# Side-chain changes at the interface of a nanobody with an Oscillospiraceae regulatory protein

The starting design is a 113-residue nanobody (VHH) modelled against a regulatory protein from unclassified Oscillospiraceae, of which the sequence shown may be a single domain.

Starting design: QVQLQESGGGLVQPGGSLRLSCAASGTDIAIHLMGWYRQAPGKERELVASIGANGRTRYAESVEGRFTISRDNVKNTLYLQMNSLKPEDTAMYYCRDAIEDSWGQGTQVTVSS

Target: MASEFIDIGFGNIAQASRIICVAAAESSPVRRMMQDSKDRGTLVDCCAGKKCKSVIVTDSGLVLTSALSTSDIKEMLG

This is the structural model for those sequences.
Amino acid sequence: MASEFIDIGFGNIAQASRIICVAAAESSPVRRMMQDSKDRGTLVDCCAGKKCKSVIVTDSGLVLTSALSTSDIKEMLG
Amino acid sequence: QVQLQESGGGLVQPGGSLRLSCAASGTDIAIHLMGWYRQAPGKERELVASIGANGRTRYAESVEGRFTISRDNVKNTLYLQMNSLKPEDTAMYYCRDAIEDSWGQGTQVTVSS
Repeated sequence: MASEFIDIGFGNIAQASRIICVAAAESSPVRRMMQDSKDRGTLVDCCAGKKCKSVIVTDSGLVLTSALSTSDIKEMLG
Repeated sequence: QVQLQESGGGLVQPGGSLRLSCAASGTDIAIHLMGWYRQAPGKERELVASIGANGRTRYAESVEGRFTISRDNVKNTLYLQMNSLKPEDTAMYYCRDAIEDSWGQGTQVTVSS
């Protein structure tokens, strides 16, 4: 589990143990966090042009966007 | 535009095998998280197996060791090999593309003596 990687869309992977939270992308607080992270250069866009549905916050401060729903990511985290 | 069409279901005896196919068009399954789900009468739909773009697979505990998900990227087709089938595997089986949030129409698997 600690070194397991999960698919966050389009072949992008994230280490499960480094994920702090997974949140729905449409909420106002999450959108503000995404913009702040983008301004600082810590936003990694993994949506590949599709609608972003979830945001993954990592323990390094990187914020990843994903076209997968929070439910899909939850299933992969087990 | 996205179409997923399942086939390969049927009636089989306990201990038997079936291979389900899901032919996809309008989407490239090679780069998507793909999954098989099932729904038995009176129960909620549940994830059976998934395969990511990186080839990683995951299985529901109830089918691990018996079912194998795979895909053929040339044919753009997802598969579910089901071995050692049990009556509790009886359900409608659905193919899903998680990126597109698209579902097939389902194929019935019935395991009965």

Numbering is sequential along each chain and follows no antibody scheme. All three binding loops (CDRs) reach the target. In CDR1, Ile31 and His32 lie against target Phe10, with Ile31 also forming a backbone-to-backbone hydrogen bond to it, and Leu33 rests on target Leu68 and Met76. In CDR2, the Ala53 backbone hydrogen-bonds to target Asp7, Asn54 touches target Ile13, and Arg58 reaches target Glu4 and Met76. In CDR3, Ile99 contacts target Phe10 and Leu68, while Arg96 and Glu100 form salt bridges with target Asp72 and Lys50, respectively. Framework Leu47 meets target Glu75.

All structures and effects described here come from computation and interface scoring, and none from experiment. Each candidate is built on the best design so far and compared with it.

## 1. L33F, G52S and I99K

Together, L33F, G52S and I99K are predicted to be severely damaging. Beforehand, binder Leu33 and Ile99 cover the nonpolar target residues Phe10, Leu68 and Met76, and Gly52 only grazes target Asp7. The candidate cannot be placed reliably, so its contacts are unknown. A bulkier ring or a charged lysine could disturb the nonpolar patch, but the three effects cannot be separated.

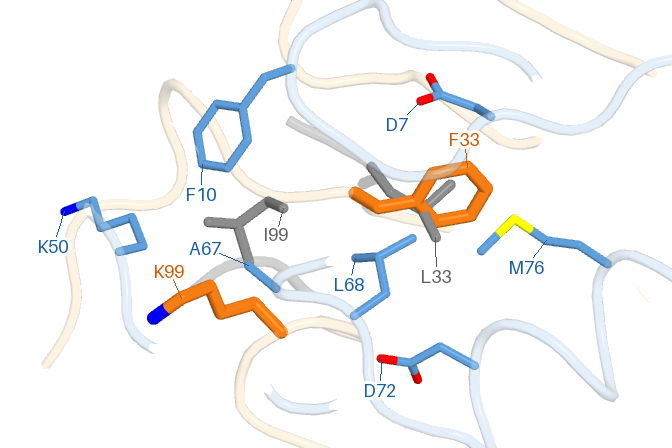
I99K and L33F near target Phe10, Leu68 and Met76, with old side chains in gray, new ones in orange and target residues in blue. Throughout, dashed lines are the polar contacts of just the one model drawn; the discussion ignores those that don't recur across predictions.

## 2. G52I

Computed binding goes down with G52I. Isoleucine presses against target Asp7, which the CDR2 glycine hardly reaches, and binder Asp101 gains a salt bridge with target Lys53. However, binder Ala53 loses its backbone hydrogen bond to Asp7, and Arg58 its packing against target Met76. The branched side chain may push CDR2 out of position.

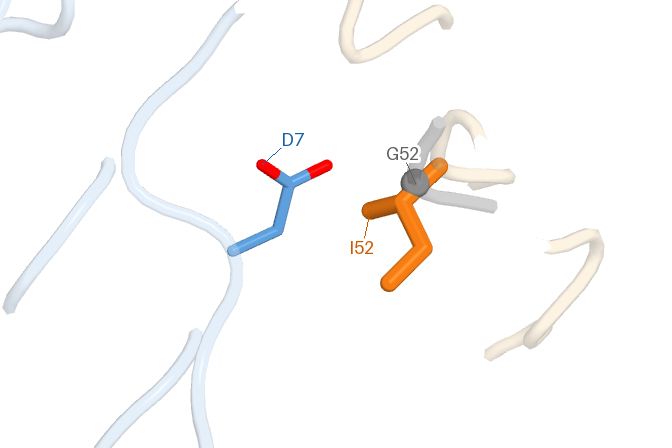
G52I beside target Asp7.

## 3. I31E, G52A and A98I

The combination of I31E, G52A and A98I is inferior by the score. Binder Ile31 originally lies on target Phe10, Gly52 is at the edge of contact with target Asp7, and Ala98 brushes target Lys53, Leu68 and Asp72. No dependable model of the new complex emerges. Charge beside Phe10 or extra bulk in CDR3 might be responsible, although no single change can be blamed.

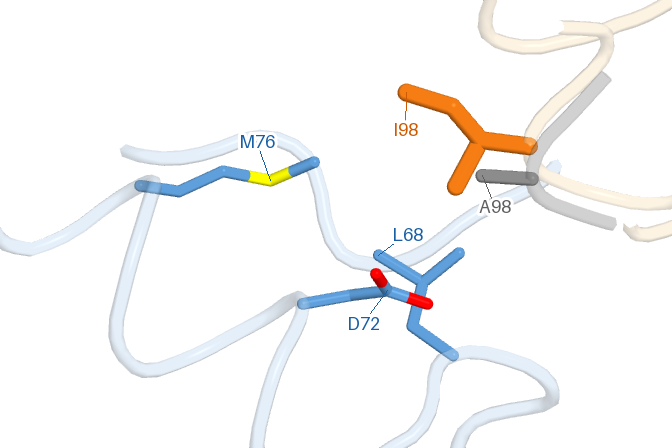
A98I with target Leu68, Asp72 and Met76.

## 4. R96H

R96H is expected to hurt. Binder Arg96 forms a salt bridge with Asp72 on a target helix, whereas the position of the histidine candidate is uncertain. Histidine is shorter and mostly uncharged at neutral pH, so it probably cannot maintain that pairing.

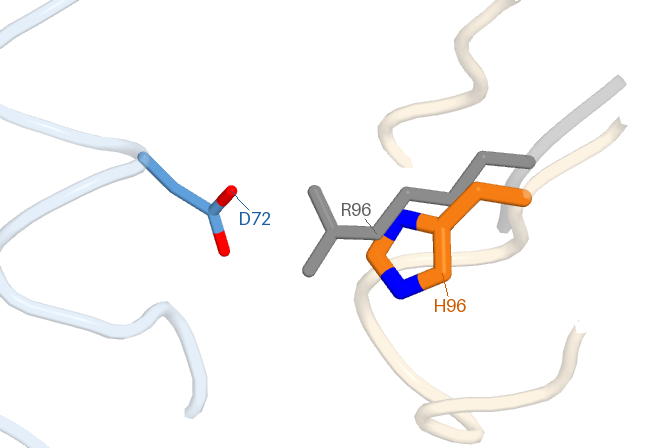
R96H opposite target Asp72.

## 5. R96I

With R96I, the nanobody is predicted to bind much more weakly. Isoleucine offers neither a charge nor a side-chain hydrogen-bond donor to target Asp72. Loss of the salt bridge is the likely cause, though the model is too uncertain to show new contacts. The starting design remains the best design so far.

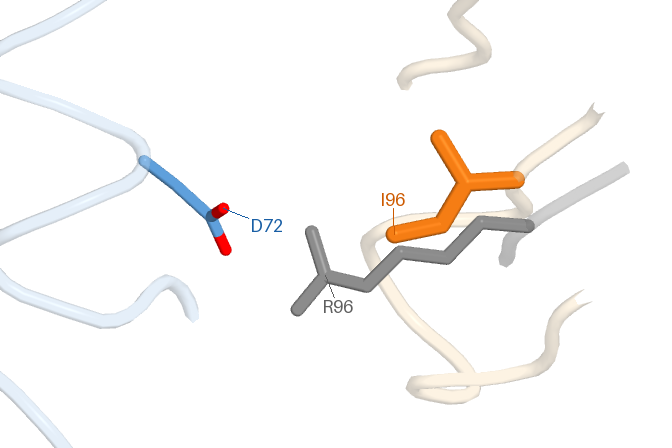
R96I and target Asp72.

## 6. I31T, R56F and D101E

The set I31T, R56F and D101E is predicted to be advantageous. In CDR2, Arg56 scarcely meets target Phe5, while Phe56 packs against both Phe5 and Ile13, nonpolar strand residues that suit an aromatic ring. In CDR3, the longer Glu101 turns a marginal contact with target Lys53 into a salt bridge, although it also approaches the like charge of target Asp72. Binder Thr31 keeps only a light touch on target Phe10, without the backbone hydrogen bond of Ile31.

Elsewhere, binder Leu33 and Tyr37 gain contacts with target Asp7 and Glu75, respectively, and Asn54 hydrogen-bonds to the backbone of target Gly11. Binder Ala53 loses its bond to Asp7. The new packing and salt bridge plausibly outweigh the losses, but the gain belongs to the set, and all three changes are carried forward.

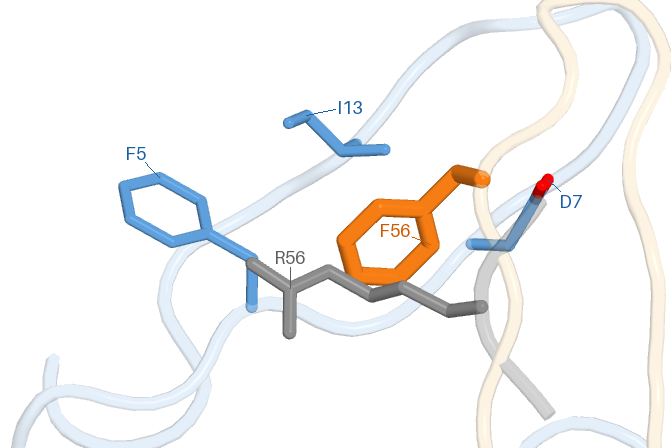
R56F with target Phe5, Asp7 and Ile13.

## 7. G52A

Computed binding goes up sharply with G52A alone. The added methyl group rests against target Asp7, and the backbones of binder Ala53 and Asn54 both gain hydrogen bonds to that aspartate. Binder Leu33 shifts from target Asp7 to Asp72, while the Tyr37 contact with target Glu75 and the Asn54 bond to target Gly11 disappear.

Alanine may fill a small gap and steady the loop, where isoleucine was apparently too large. This also suggests that G52A was not the liability in candidate 3, although the background differs. The change is kept.

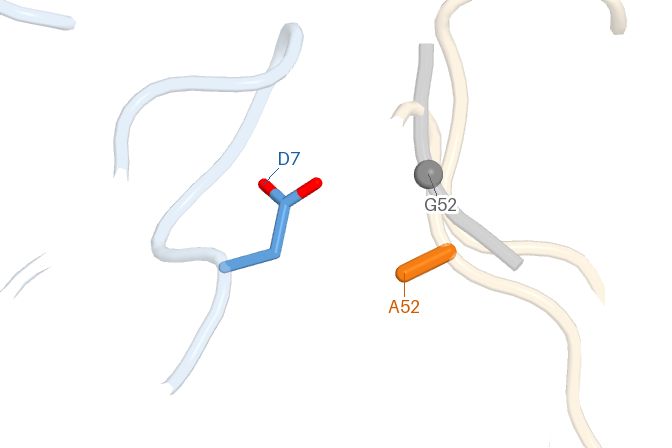
G52A next to target Asp7.

## 8. R58W

R58W is far inferior by the score. In the best design so far, binder Arg58 hydrogen-bonds to the backbone of target Glu75 and Met76 and lies along Met76. The candidate has no trustworthy placement. A rigid indole probably cannot reach the carbonyls near the end of this helix as a flexible arginine does.

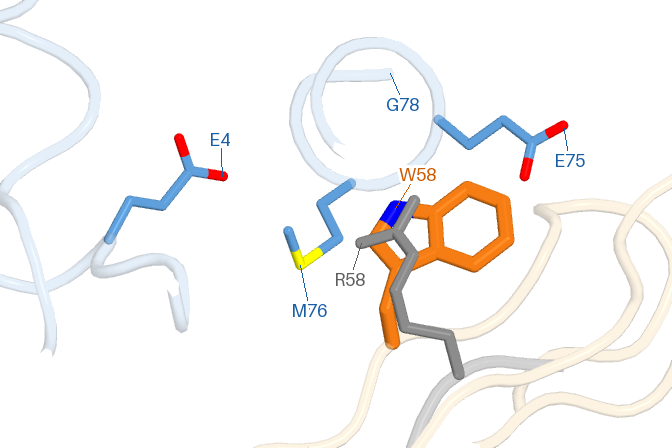
R58W among target Glu4, Glu75, Met76 and Gly78.

## 9. A98I

On its own, A98I is predicted to be highly damaging. Binder Ala98 now hydrogen-bonds to target Lys53 through its backbone, and with isoleucine the complex is no longer modelled with confidence. The close backbone approach may leave little room for a branched side chain, which would also fit candidate 3.

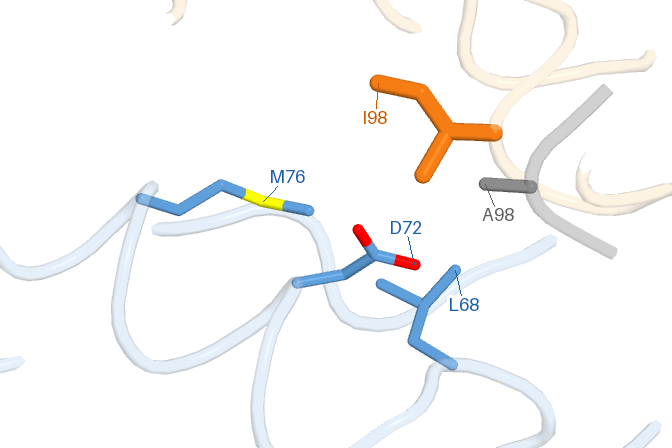
A98I near target Leu68, Asp72 and Met76.

## 10. I99T

The I99T candidate is predicted to bind far more weakly. Binder Ile99 at this stage nestles among target Phe10, Lys50, Ala67 and Leu68, with a backbone hydrogen bond to target Lys53. Contacts for threonine cannot be assigned reliably. It retains the branching but is smaller and more polar, so it would be expected to fill this largely nonpolar site poorly.

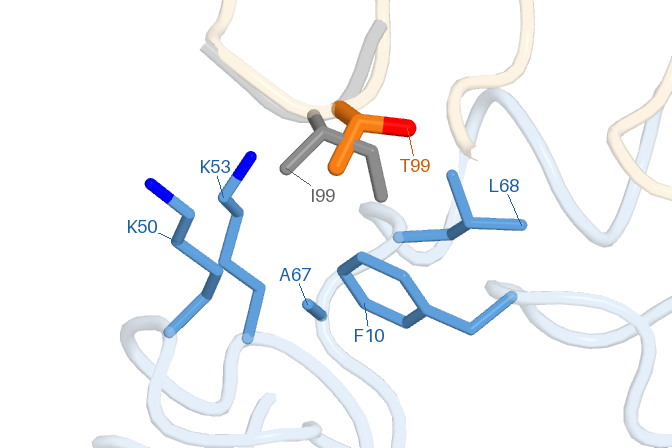
I99T, overlaid on the pose of the earlier design, with target Phe10, Lys50, Lys53, Ala67 and Leu68.

## 11. I99L

I99L is expected to hurt badly. Leucine matches isoleucine in size and hydrophobicity, yet the packing against target Phe10, Ala67 and Leu68 gives way to an uncertain pose. Taken with the threonine result, this suggests that the site needs both the nonpolar bulk of isoleucine and its particular shape.

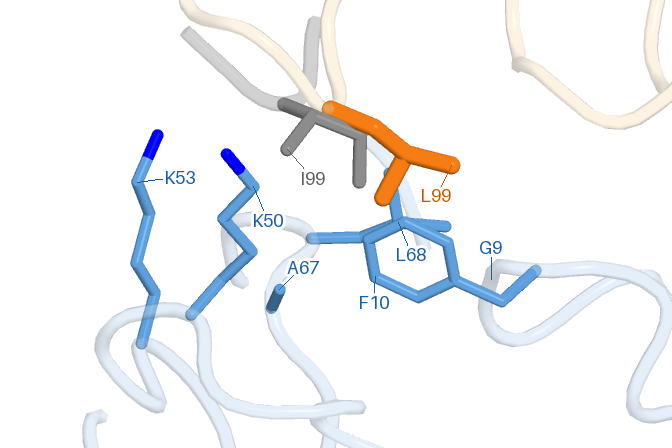
I99L with surrounding target residues, including Phe10, Ala67 and Leu68.

## 12. R96A

Computed binding drops steeply with R96A. Alanine removes the charged group that pairs with target Asp72, and no convincing pose is obtained. Because a small residue is also unfavorable here, the missing salt bridge explains the losses at binder position 96 better than crowding does.

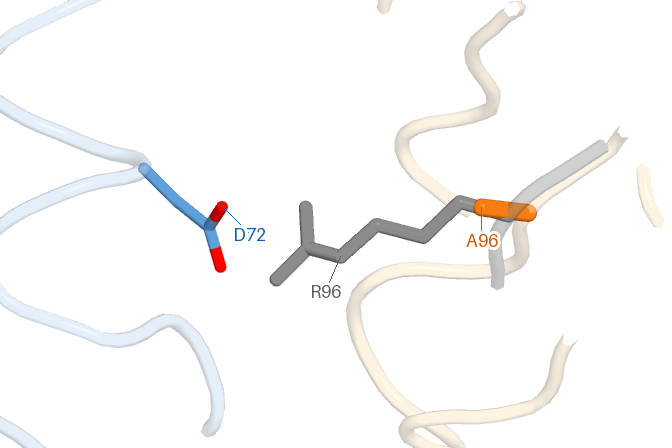
R96A facing target Asp72.

## 13. H32I

By the score, H32I is markedly inferior. Binder His32 has only a glancing contact with target Phe10 in the best design so far, and isoleucine packs more fully against the ring. That would ordinarily seem favorable, so the contacts do not explain the result.

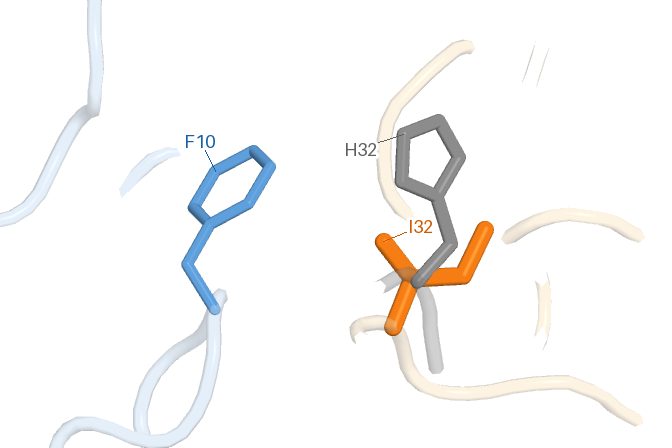
H32I beside target Phe10.

## 14. A53P

A53P is predicted to be damaging. Proline keeps the contact with target Phe10 and adds one with Gly11, and binder His32 also settles against Phe10. Proline has no backbone NH, however, and the hydrogen bond from position 53 to target Asp7 disappears. Binder Asn54 loses its backbone bond and packing with Asp7, and Leu33 leaves target Asp72. The added contacts apparently do not compensate for the disruption around the aspartate.

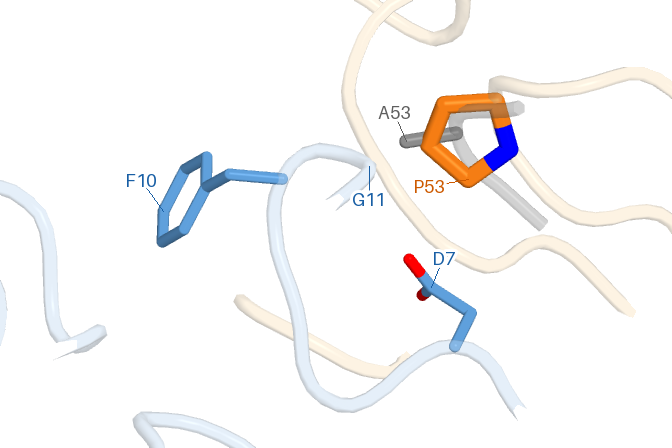
A53P with target Asp7, Phe10 and Gly11.

## 15. R96Y

R96Y is predicted to weaken binding greatly. Tyrosine reaches target Asp72, packing against it and donating a hydrogen bond in place of the salt bridge. Binder Thr31 gains a backbone hydrogen bond with target Phe10, but contacts from binder Leu33, Asn54 and Arg58 to target Asp72, Asp7 and Glu75, respectively, are lost. All four replacements of Arg96 are consistent with a need for positive charge that a neutral hydrogen bond does not meet.

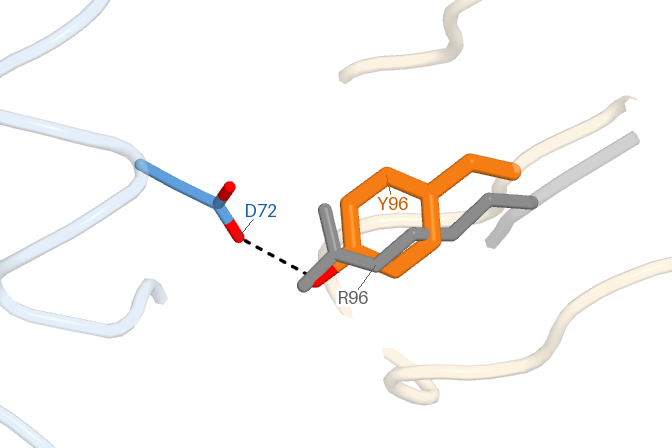
R96Y next to target Asp72.

## 16. N54S

With N54S, the nanobody is predicted to bind more tightly. Serine retains the backbone hydrogen bond and packing that asparagine makes with target Asp7 and adds a hydrogen bond from its side chain. The short hydroxyl seems well placed for the carboxylate. Binder His32 also gains packing against target Phe10, as does Phe56 against target Ile13. N54S is carried forward.

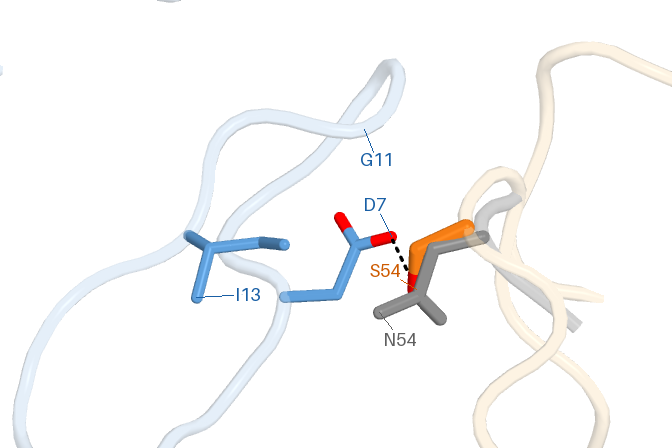
N54S with target Asp7, Gly11 and Ile13.

## 17. A53I

A53I is expected to hurt severely. Binder Ala53 sits against target Phe10, and the isoleucine candidate cannot be positioned with any certainty. A larger side chain may crowd this target loop and displace the neighboring binder residues from target Asp7.

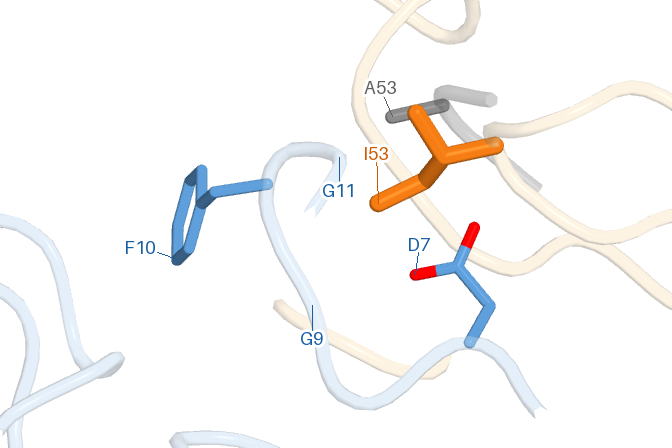
A53I near target Asp7, Gly9, Phe10 and Gly11.

## 18. L33F

Computed binding falls a long way with L33F alone. Phenylalanine touches target Leu68 and Met76 just as leucine does, while binder His32 loses its packing against target Phe10. The ring may fit less well and shift CDR1, but the contacts account for little of so large a loss. This change may also have contributed to the outcome of candidate 1.

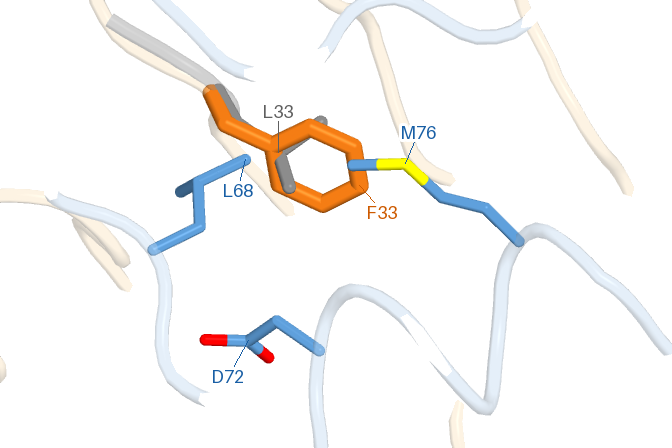
L33F with target Leu68, Asp72 and Met76.

## 19. S54G

S54G is predicted to be strongly damaging. Binder Ser54 holds target Asp7 through both backbone and side chain, whereas glycine makes no consistent contact with the target. Binder Phe56 also comes away from target Phe5 and Ile13, and His32 from target Phe10, although Tyr37 gains a contact with target Glu75. Losing the hydroxyl and adding flexibility probably loosens CDR2 beyond the changed position.

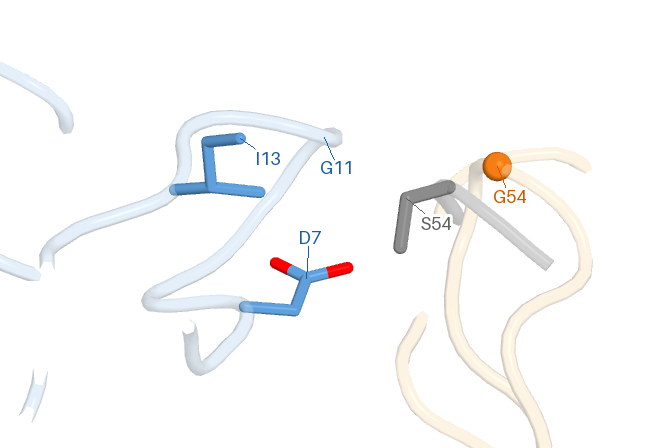
S54G with target Asp7, Gly11 and Ile13.

## The final design and what the target favors

The best design overall is candidate 16, which carries I31T, G52A, N54S, R56F and D101E. It is far superior to the starting design by the score, and its interface is predicted with confidence.

Final design: QVQLQESGGGLVQPGGSLRLSCAASGTDIATHLMGWYRQAPGKERELVASIAASGFTRYAESVEGRFTISRDNVKNTLYLQMNSLKPEDTAMYYCRDAIEESWGQGTQVTVSS

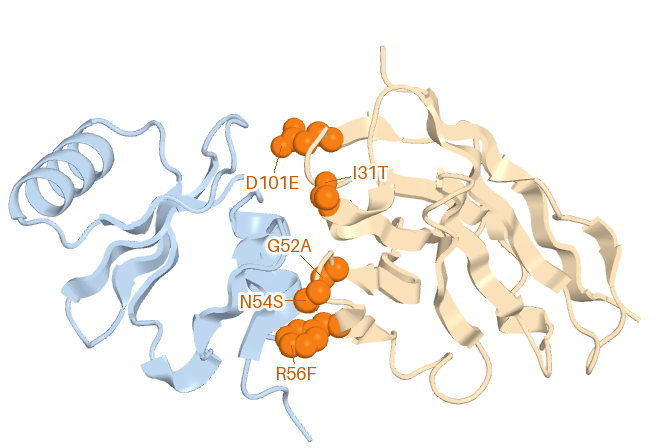
The whole final complex, with the target in pale blue, the binder in pale orange and side chains that differ from the start as orange spheres.

Around target Asp7, the predictions favor a compact CDR2, with alanine at binder positions 52 and 53 and a hydrogen-bonding serine at 54. G52A and N54S are the only gains traced to single changes. On the nonpolar surface formed by target Phe10, Ala67, Leu68 and Met76, they favor aliphatic side chains of a specific shape, namely binder Leu33 and Ile99, with His32 retained beside Phe10.

Along the target helix, the models prefer arginine at binder position 96 to pair with Asp72, and at 58 to reach the backbone of Glu75. Binder Glu100 and Glu101 complement target Lys50 and Lys53, Phe56 covers target Phe5, Ile6 and Ile13, and Thr31 lies on target Phe10, although none of these four binder residues was tested alone.

The predictions argue against extra bulk at binder positions 33, 52, 53 and 98, proline at 53, glycine at 54, and removal of either arginine. They also counsel caution with changes that look harmless, since both I99L and H32I sharply lower computed binding.